Q: The target is a carrier domain-containing protein from Hyphomonadaceae.

Target sequence: MSAREDRLSDIRMIVAHAIGLTPADMADEVDLLTTFTADWREIGTAITRIEEKYRVSIPMDEVGKNPTILSIYRATTHHANWPE

Starting minibinder: MKVKFMEDGNIFVEDPSEKLKKYLKEVAPEDEEAKRKLESGKLTLYAIVDDGKIQGVFVKDKSGVVFIDFSKYSKEKQKKILEEFKKIAEENQ

The predicted pose of the binder on its target:
């Protein structure tokens, strides 16, 4: 199992819990706001928890208007300097 | 203060002016955590804008991010808040 898959799975879990869903119900490439009825407060909670876990800072303008698990993962990868 | 008007219509602000922070405290729903973050020494704002209305503003400091939610305000009030936000941001560039 790759470190990439582990980190993506962890981010999926953090995001799912922040918006009140289970990781198994998530799809990584769909808009969280429209597909899963997340609200912006929940997105902020997910970002805060990711920042705490990995000790990184994620600029909010990288979240964009259409946040997805994958876009959050990519922003986290960039600011944590993870190999990709 | 640095202001970026994003291609998607959102507005990113680094180190907002005291006037902009005061305005946000004045119009935001009551929220002590948001008020506390607006008093932080170093912070960023990210305004979520859709169809000429402001849905809310992320306030981020080193401890995390909170969302000032304007979505339950009338559409007319959201438009007024967006216009004033832009005005203050543009005045202090």
């Amino acid at each position: 199992m790759s470190a990439r898959e582990d980190r993506l799975s962890d981010i999926r879990m953090i995001v799912a819990h922040a918006i009140g869903l289970t990781p198994a119900d998530m799809a990584d490439e769909v808009d969280l706001l429209t597909t899963f009825t997340a609200d912006w407060r929940e997105i902020g909670t997910a970002i805060t928890r990711i920042e705490e876990k990995y000790r990184v800072s994620i600029p909010m303008d990288e979240v964009g208007k259409n946040p997805t698990i994958l876009s959050i993962y990519r922003a986290t990868t960039h600011h944590a300097n993870w190999p990709e | 203060m640095k202001v970026k008007f994003m291609e998607d219509g959102n507005i990113f602000v680094e180190d907002p002016s005291e006037k902009l922070k005061k305005y946000l405290k004045e119009v935001a729903p009551e929220d002590e955590e948001a008020k506390r973050k607006l008093e932080s020494g170093k912070l960023t704002l990210y305004a979520i804008v859709d169809d000429g209305k402001i849905q809310g503003v992320f306030v981020k400091d080193k401890s995390g991010v909170v969302f000032i939610d304007f979505s339950k305000y009338s559409k007319e009030k959201q438009k007024k808040i967006l216009e004033e936000f832009k005005k203050i941001a543009e005045e202090n560039q």

All structures and binding outcomes here are computed predictions, not measurements.

What does the binder swap I48V do?

A: The modelled interaction gets weaker, so the starting design remains the template. Valine still rests against target W40 from strand 3, but being shorter, it may cover the ring less well.

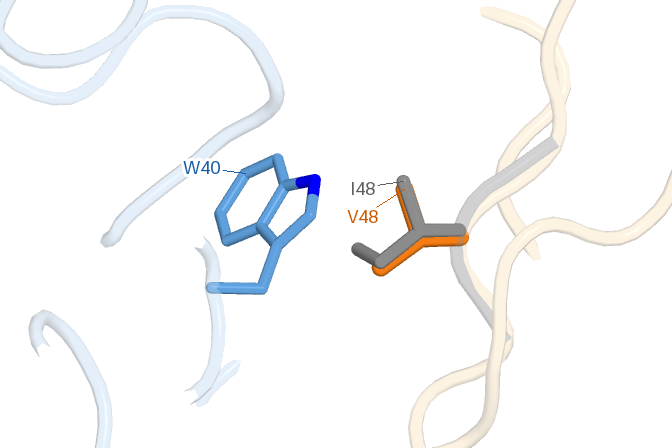
I48V beside target W40, with the old side chain gray, the new one orange and the target residue blue. In every panel, a dashed line is a polar contact in that particular model; the text goes by what most predictions agree on, which may be fewer bonds.

Q: What about F58Y, on strand 4?

A: The prediction is essentially unchanged, and the template stays. Tyrosine keeps phenylalanine's contacts with target W40 and M60 and adds a hydrogen bond to the W40 backbone, which perhaps only repays the cost of taking its hydroxyl out of water.

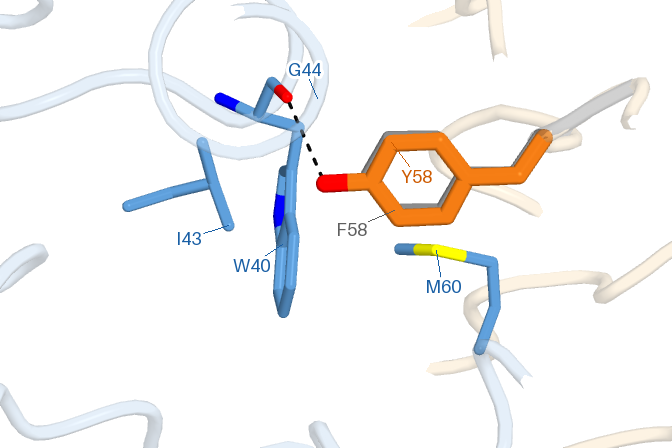
F58Y with target W40, G44 and M60.

Q: And F58L together with F67R?

A: The calculation strongly disfavors the pair. In the template, both phenylalanines lie against target W40, with binder F58 also meeting target M60, and F67 on strand 5 meeting target R41. The variant cannot be placed reliably, possibly because too much hydrophobic surface is gone.

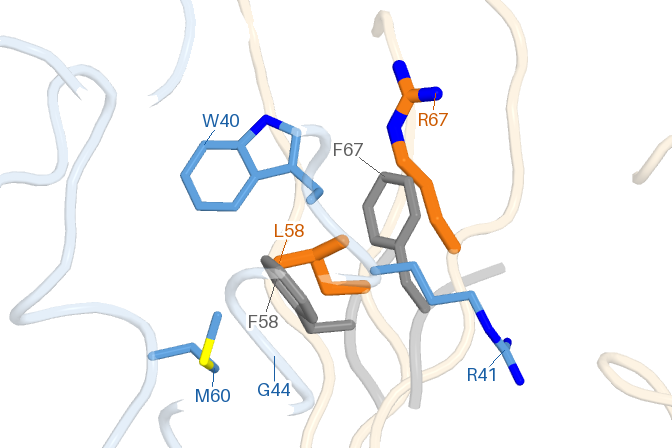
F58L and F67R with target W40, R41 and M60.

Q: How does the loop swap D8E fare?

A: It comes out about level and is not kept. Glutamate still touches target K65, although the backbone hydrogen bonds from binder positions 8 and 49 to that lysine disappear.

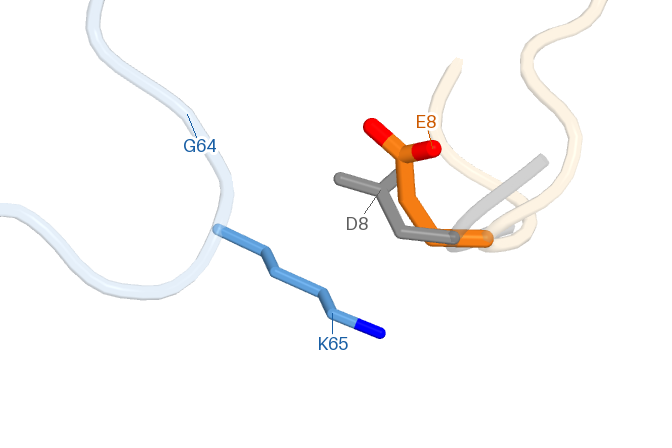
D8E with target G64 and K65.

Q: What if F58L comes with K77E?

A: The modelled interaction gets stronger, and this becomes the template. Leucine keeps target W40 but loses target M60, while position 77, on helix 3, has no steady contact before or after. Binder N10 now reaches target K65, and binder Y46 reaches target G64. Binder Q55 loses its hydrogen bond to W40, and binder V65 its contact with M60. Neither swap can be credited alone, but the result suggests that F67R is the problem in the earlier pair.

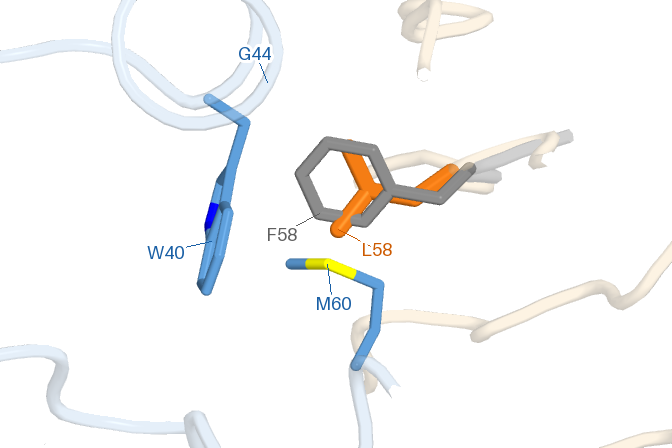
F58L with target W40, G44 and M60.

Q: What comes of F12Y, on strand 2?

A: The calculation disfavors it, so phenylalanine stays. Either ring lies against target D61, and the contacts do not explain the difference.

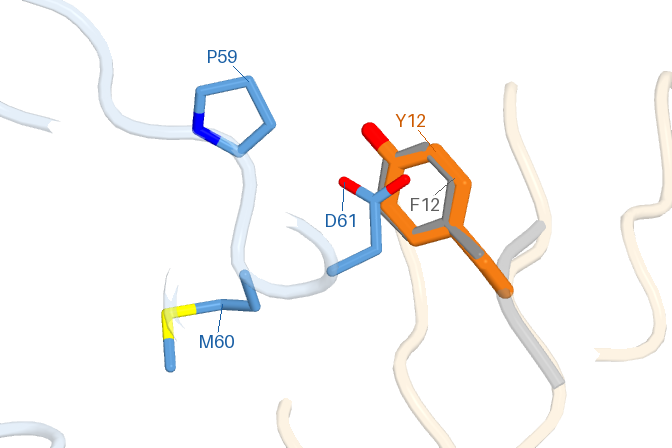
F12Y with target P59, M60 and D61.

Q: How about M6N, F12K, V49D and F67D in one step?

A: The modelled interaction gets much weaker, with no dependable placement. In the template, M6 and F12 touch target D61, the V49 backbone bonds to target K65, and F67 meets target W40. Making these hydrophobic side chains polar or charged plausibly disrupts packing, though no single swap is isolated.

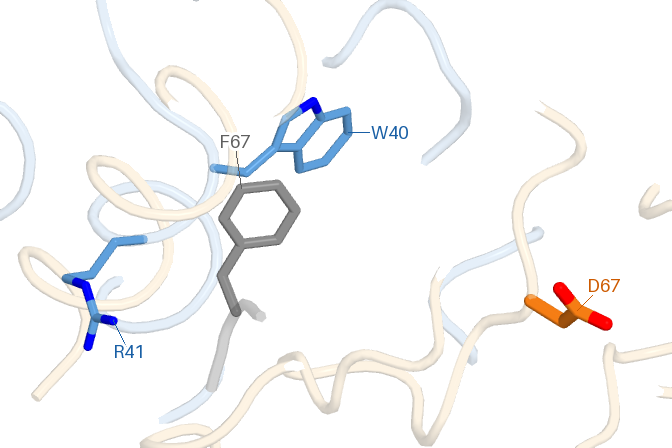
F67D overlaid on the template's pose, with target W40 and R41.

Q: And D8Q, Y46V, K60M and G64L?

A: This set is also heavily disfavored by the calculation, and its binding mode is uncertain. Binder K60 has a salt bridge to target E51 and a hydrogen bond to target S57, which methionine cannot reproduce. Valine probably cannot span target M60, D61 and G64 as binder Y46 does. The swaps at binder D8, beside target K65, and binder G64, which grazes target T48 and E51, may contribute too.

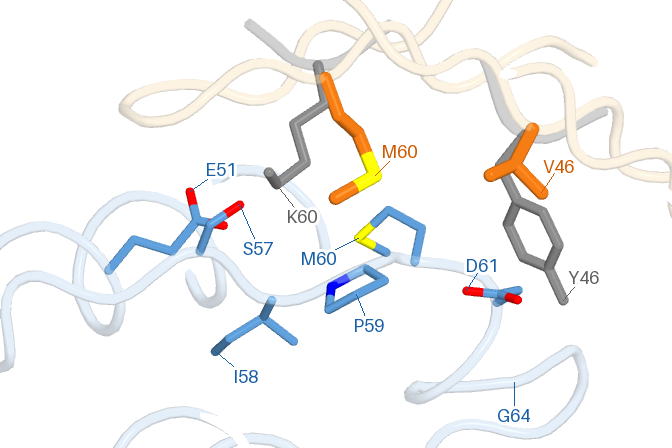
Y46V and K60M overlaid on the template's pose, with target E51, S57, M60 and D61.

Q: What happens with K25I, on helix 1?

A: The calculation favors it, and it joins the template. Neither lysine nor isoleucine steadily touches the target, so the contacts offer no explanation. Any effect is presumably indirect.

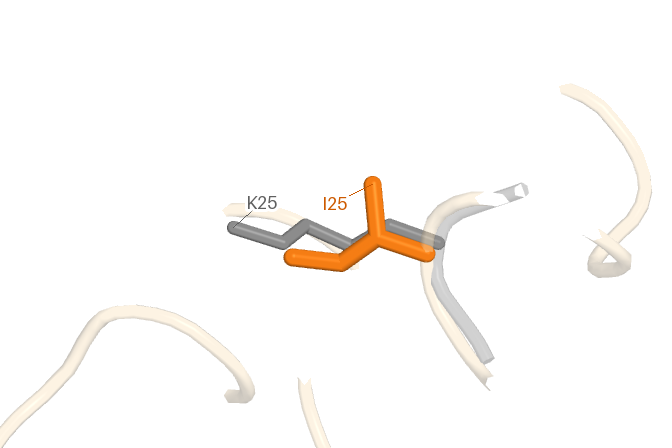
K25I, with no target residue close enough to draw.

Q: What about F12Y, Q55E, K60H and N92D?

A: Together they make the modelled interaction stronger, and all are carried forward. Histidine hydrogen-bonds to target E51 and rests against it, replacing lysine's salt bridge and its contacts with target S57 and I58. Binder Y12 stays on target D61, while positions 55 and 92 make no lasting contact either way. Binder L58 gains target M60, and F67 loses a backbone hydrogen bond to target R41. The gain belongs to the group, especially as F12Y alone is disfavored on an earlier template.

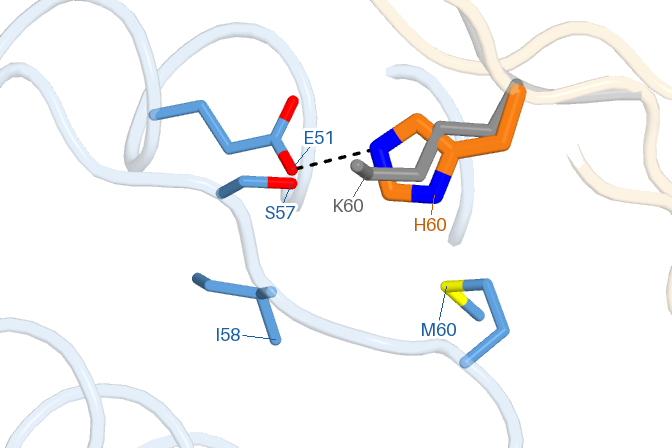
K60H with target E51, S57 and I58.

Q: How do D50N, L58Y, V65I and F67L fare?

A: A much weaker modelled interaction results, so the template holds. Yet contacts are added: binder N50 hydrogen-bonds to target K65, Y58 bonds to the target backbone at W40 and G44, I65 reaches target M60, and L67 touches target R41 as well as W40. Binder Y46 loses target G64. These changes do not readily explain the drop, though losing the F67 ring may matter.

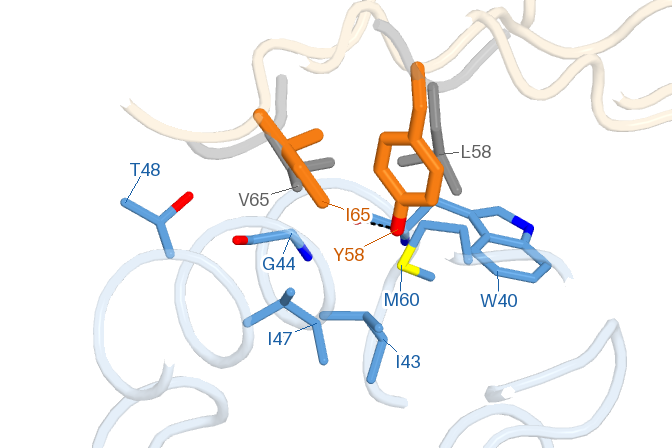
V65I and L58Y with target W40, G44, I47 and M60.

Q: And V65N alone, on strand 5?

A: The calculation disfavors it sharply. Binder V65 nestles against target G44 and I47 while its backbone bonds to target T48, whereas the variant has no trustworthy docked position. Glycine leaves a shallow spot on the target helix, which likely suits a compact hydrophobic side chain better than an amide. Asparagine is also less inclined to form strands.

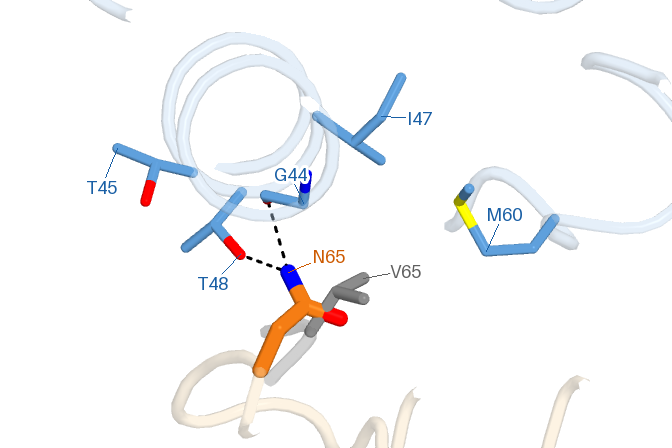
V65N with target G44, I47 and T48.

Q: What does a step with M6Y, D8W, N10D and V65L give?

A: The modelled interaction becomes far weaker, and the new contacts cannot be read with confidence. The original residues meet target D61, K65 and the patch around G44. Bulkier replacements may crowd these sites, but their effects cannot be separated from that of the new charge at binder position 10.

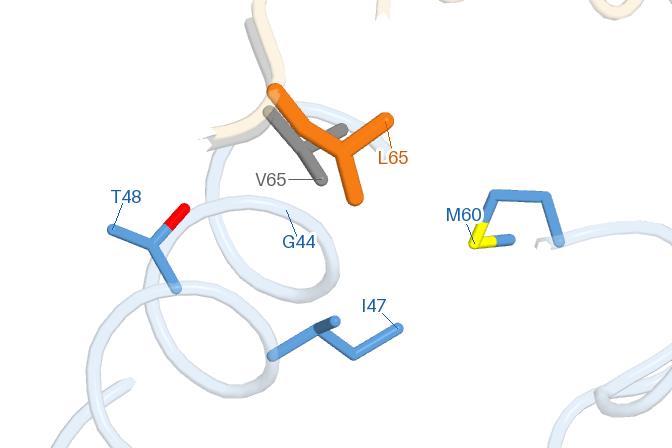
V65L with target G44, I47 and T48.

Q: What about N10S with F67M?

A: This pair is strongly disfavored by the calculation. Methionine still touches target W40, but serine only brushes target K65, where asparagine packs. Binder D8 loses its backbone bond to that lysine, while binder D50 gains a salt bridge to it. A flexible chain may replace a ring poorly against tryptophan, though N10S could share the blame.

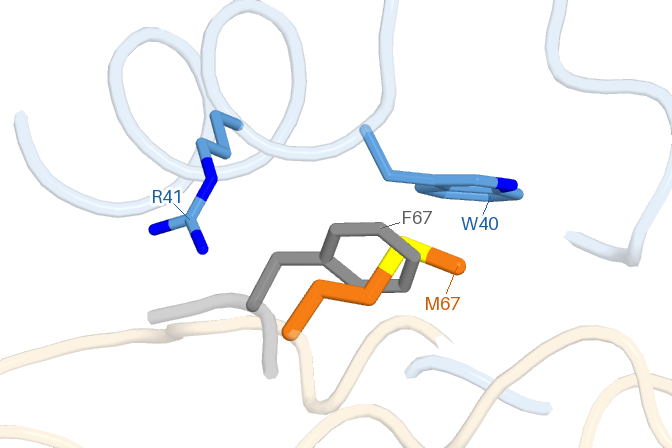
F67M with target W40 and R41.

Q: And Y46I with L58M?

A: The modelled interaction weakens greatly, leaving no reliable arrangement. Binder Y46 spans target M60, D61 and G64 and hydrogen-bonds to the backbone of target K65, while binder L58 sits against target W40 and M60. Isoleucine lacks tyrosine's reach and hydroxyl, a plausible cause, although L58M is not tested alone.

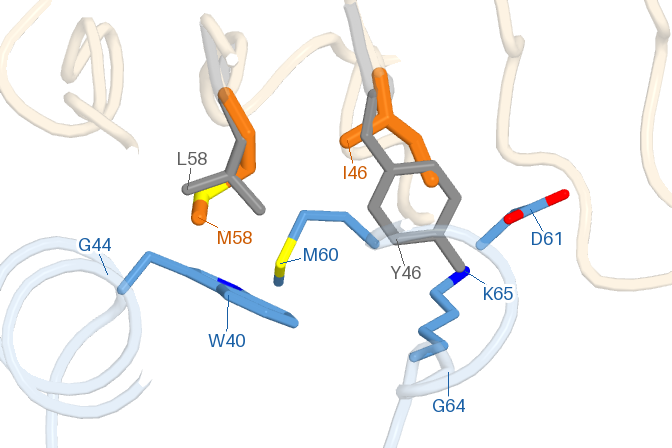
Y46I and L58M with target W40, M60, D61 and K65.

Q: How about Y12F, I48V, V65I and F67S?

A: The calculation disfavors them by a wide margin. Binder F12 and V48 keep their partners and I65 adds target M60, but S67 touches target R41 in place of W40. Binder N10 loses target K65, and Y46 loses target D61 and G64. Thinner packing around W40 may be part of the cause, consistent with I48V alone.

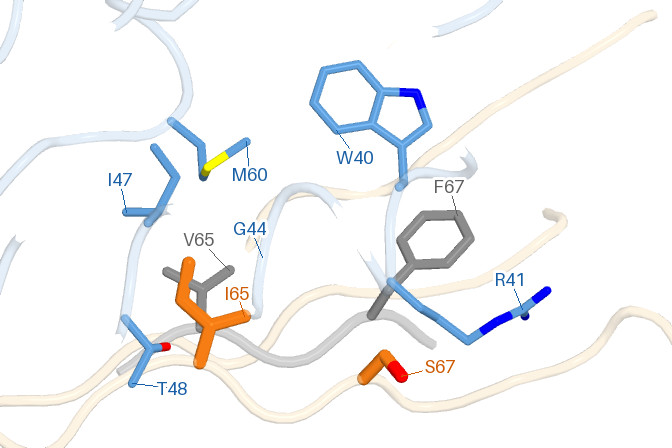
V65I and F67S with target W40, R41, I47 and M60.

Q: What does Y12V do?

A: The modelled interaction is about the same, so the template keeps tyrosine. Valine still contacts target D61, although binder K4 loses its salt bridge to that residue and Y46 loses its links to target G64 and K65. A ring seems dispensable at position 12 in this setting.

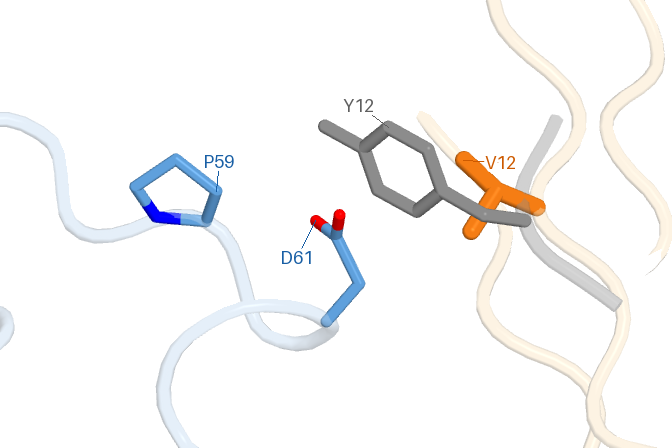
Y12V with target P59 and D61.

Q: Which design comes out best overall?

A: The template carrying F12Y, K25I, Q55E, F58L, K60H, K77E and N92D, whose modelled interaction is far stronger than the starting design's and whose interface is confidently predicted.

Final sequence: MKVKFMEDGNIYVEDPSEKLKKYLIEVAPEDEEAKRKLESGKLTLYAIVDDGKIEGVLVHDKSGVVFIDFSKYSKEEQKKILEEFKKIAEEDQ

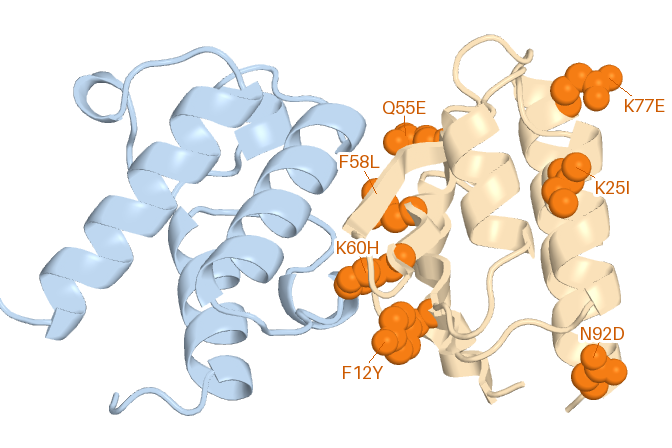
The final complex, with the target pale blue, the binder pale orange and side chains that differ from the start as orange spheres.

Q: So what does this target want from a binder?

A: The predictions favor hydrophobic cover for target W40 from binder I48, L58 and F67, and a compact valine at binder position 65 against target G44 and I47. They favor keeping binder Y46 across target M60, D61 and G64. Binder position 60 offers a hydrogen-bonding partner to target E51, histidine in the best design. Binder D8, N10 and the V49 backbone hold target K65, while binder K4, M6 and Y12 meet target D61, with valine also tolerated at position 12.

The single swaps argue against shortening binder I48 or putting a polar amide in place of binder V65. Every step replacing F67 or Y46 is strongly disfavored too, though always alongside other swaps. Extra hydrogen bonds alone do not ensure a stronger predicted interaction.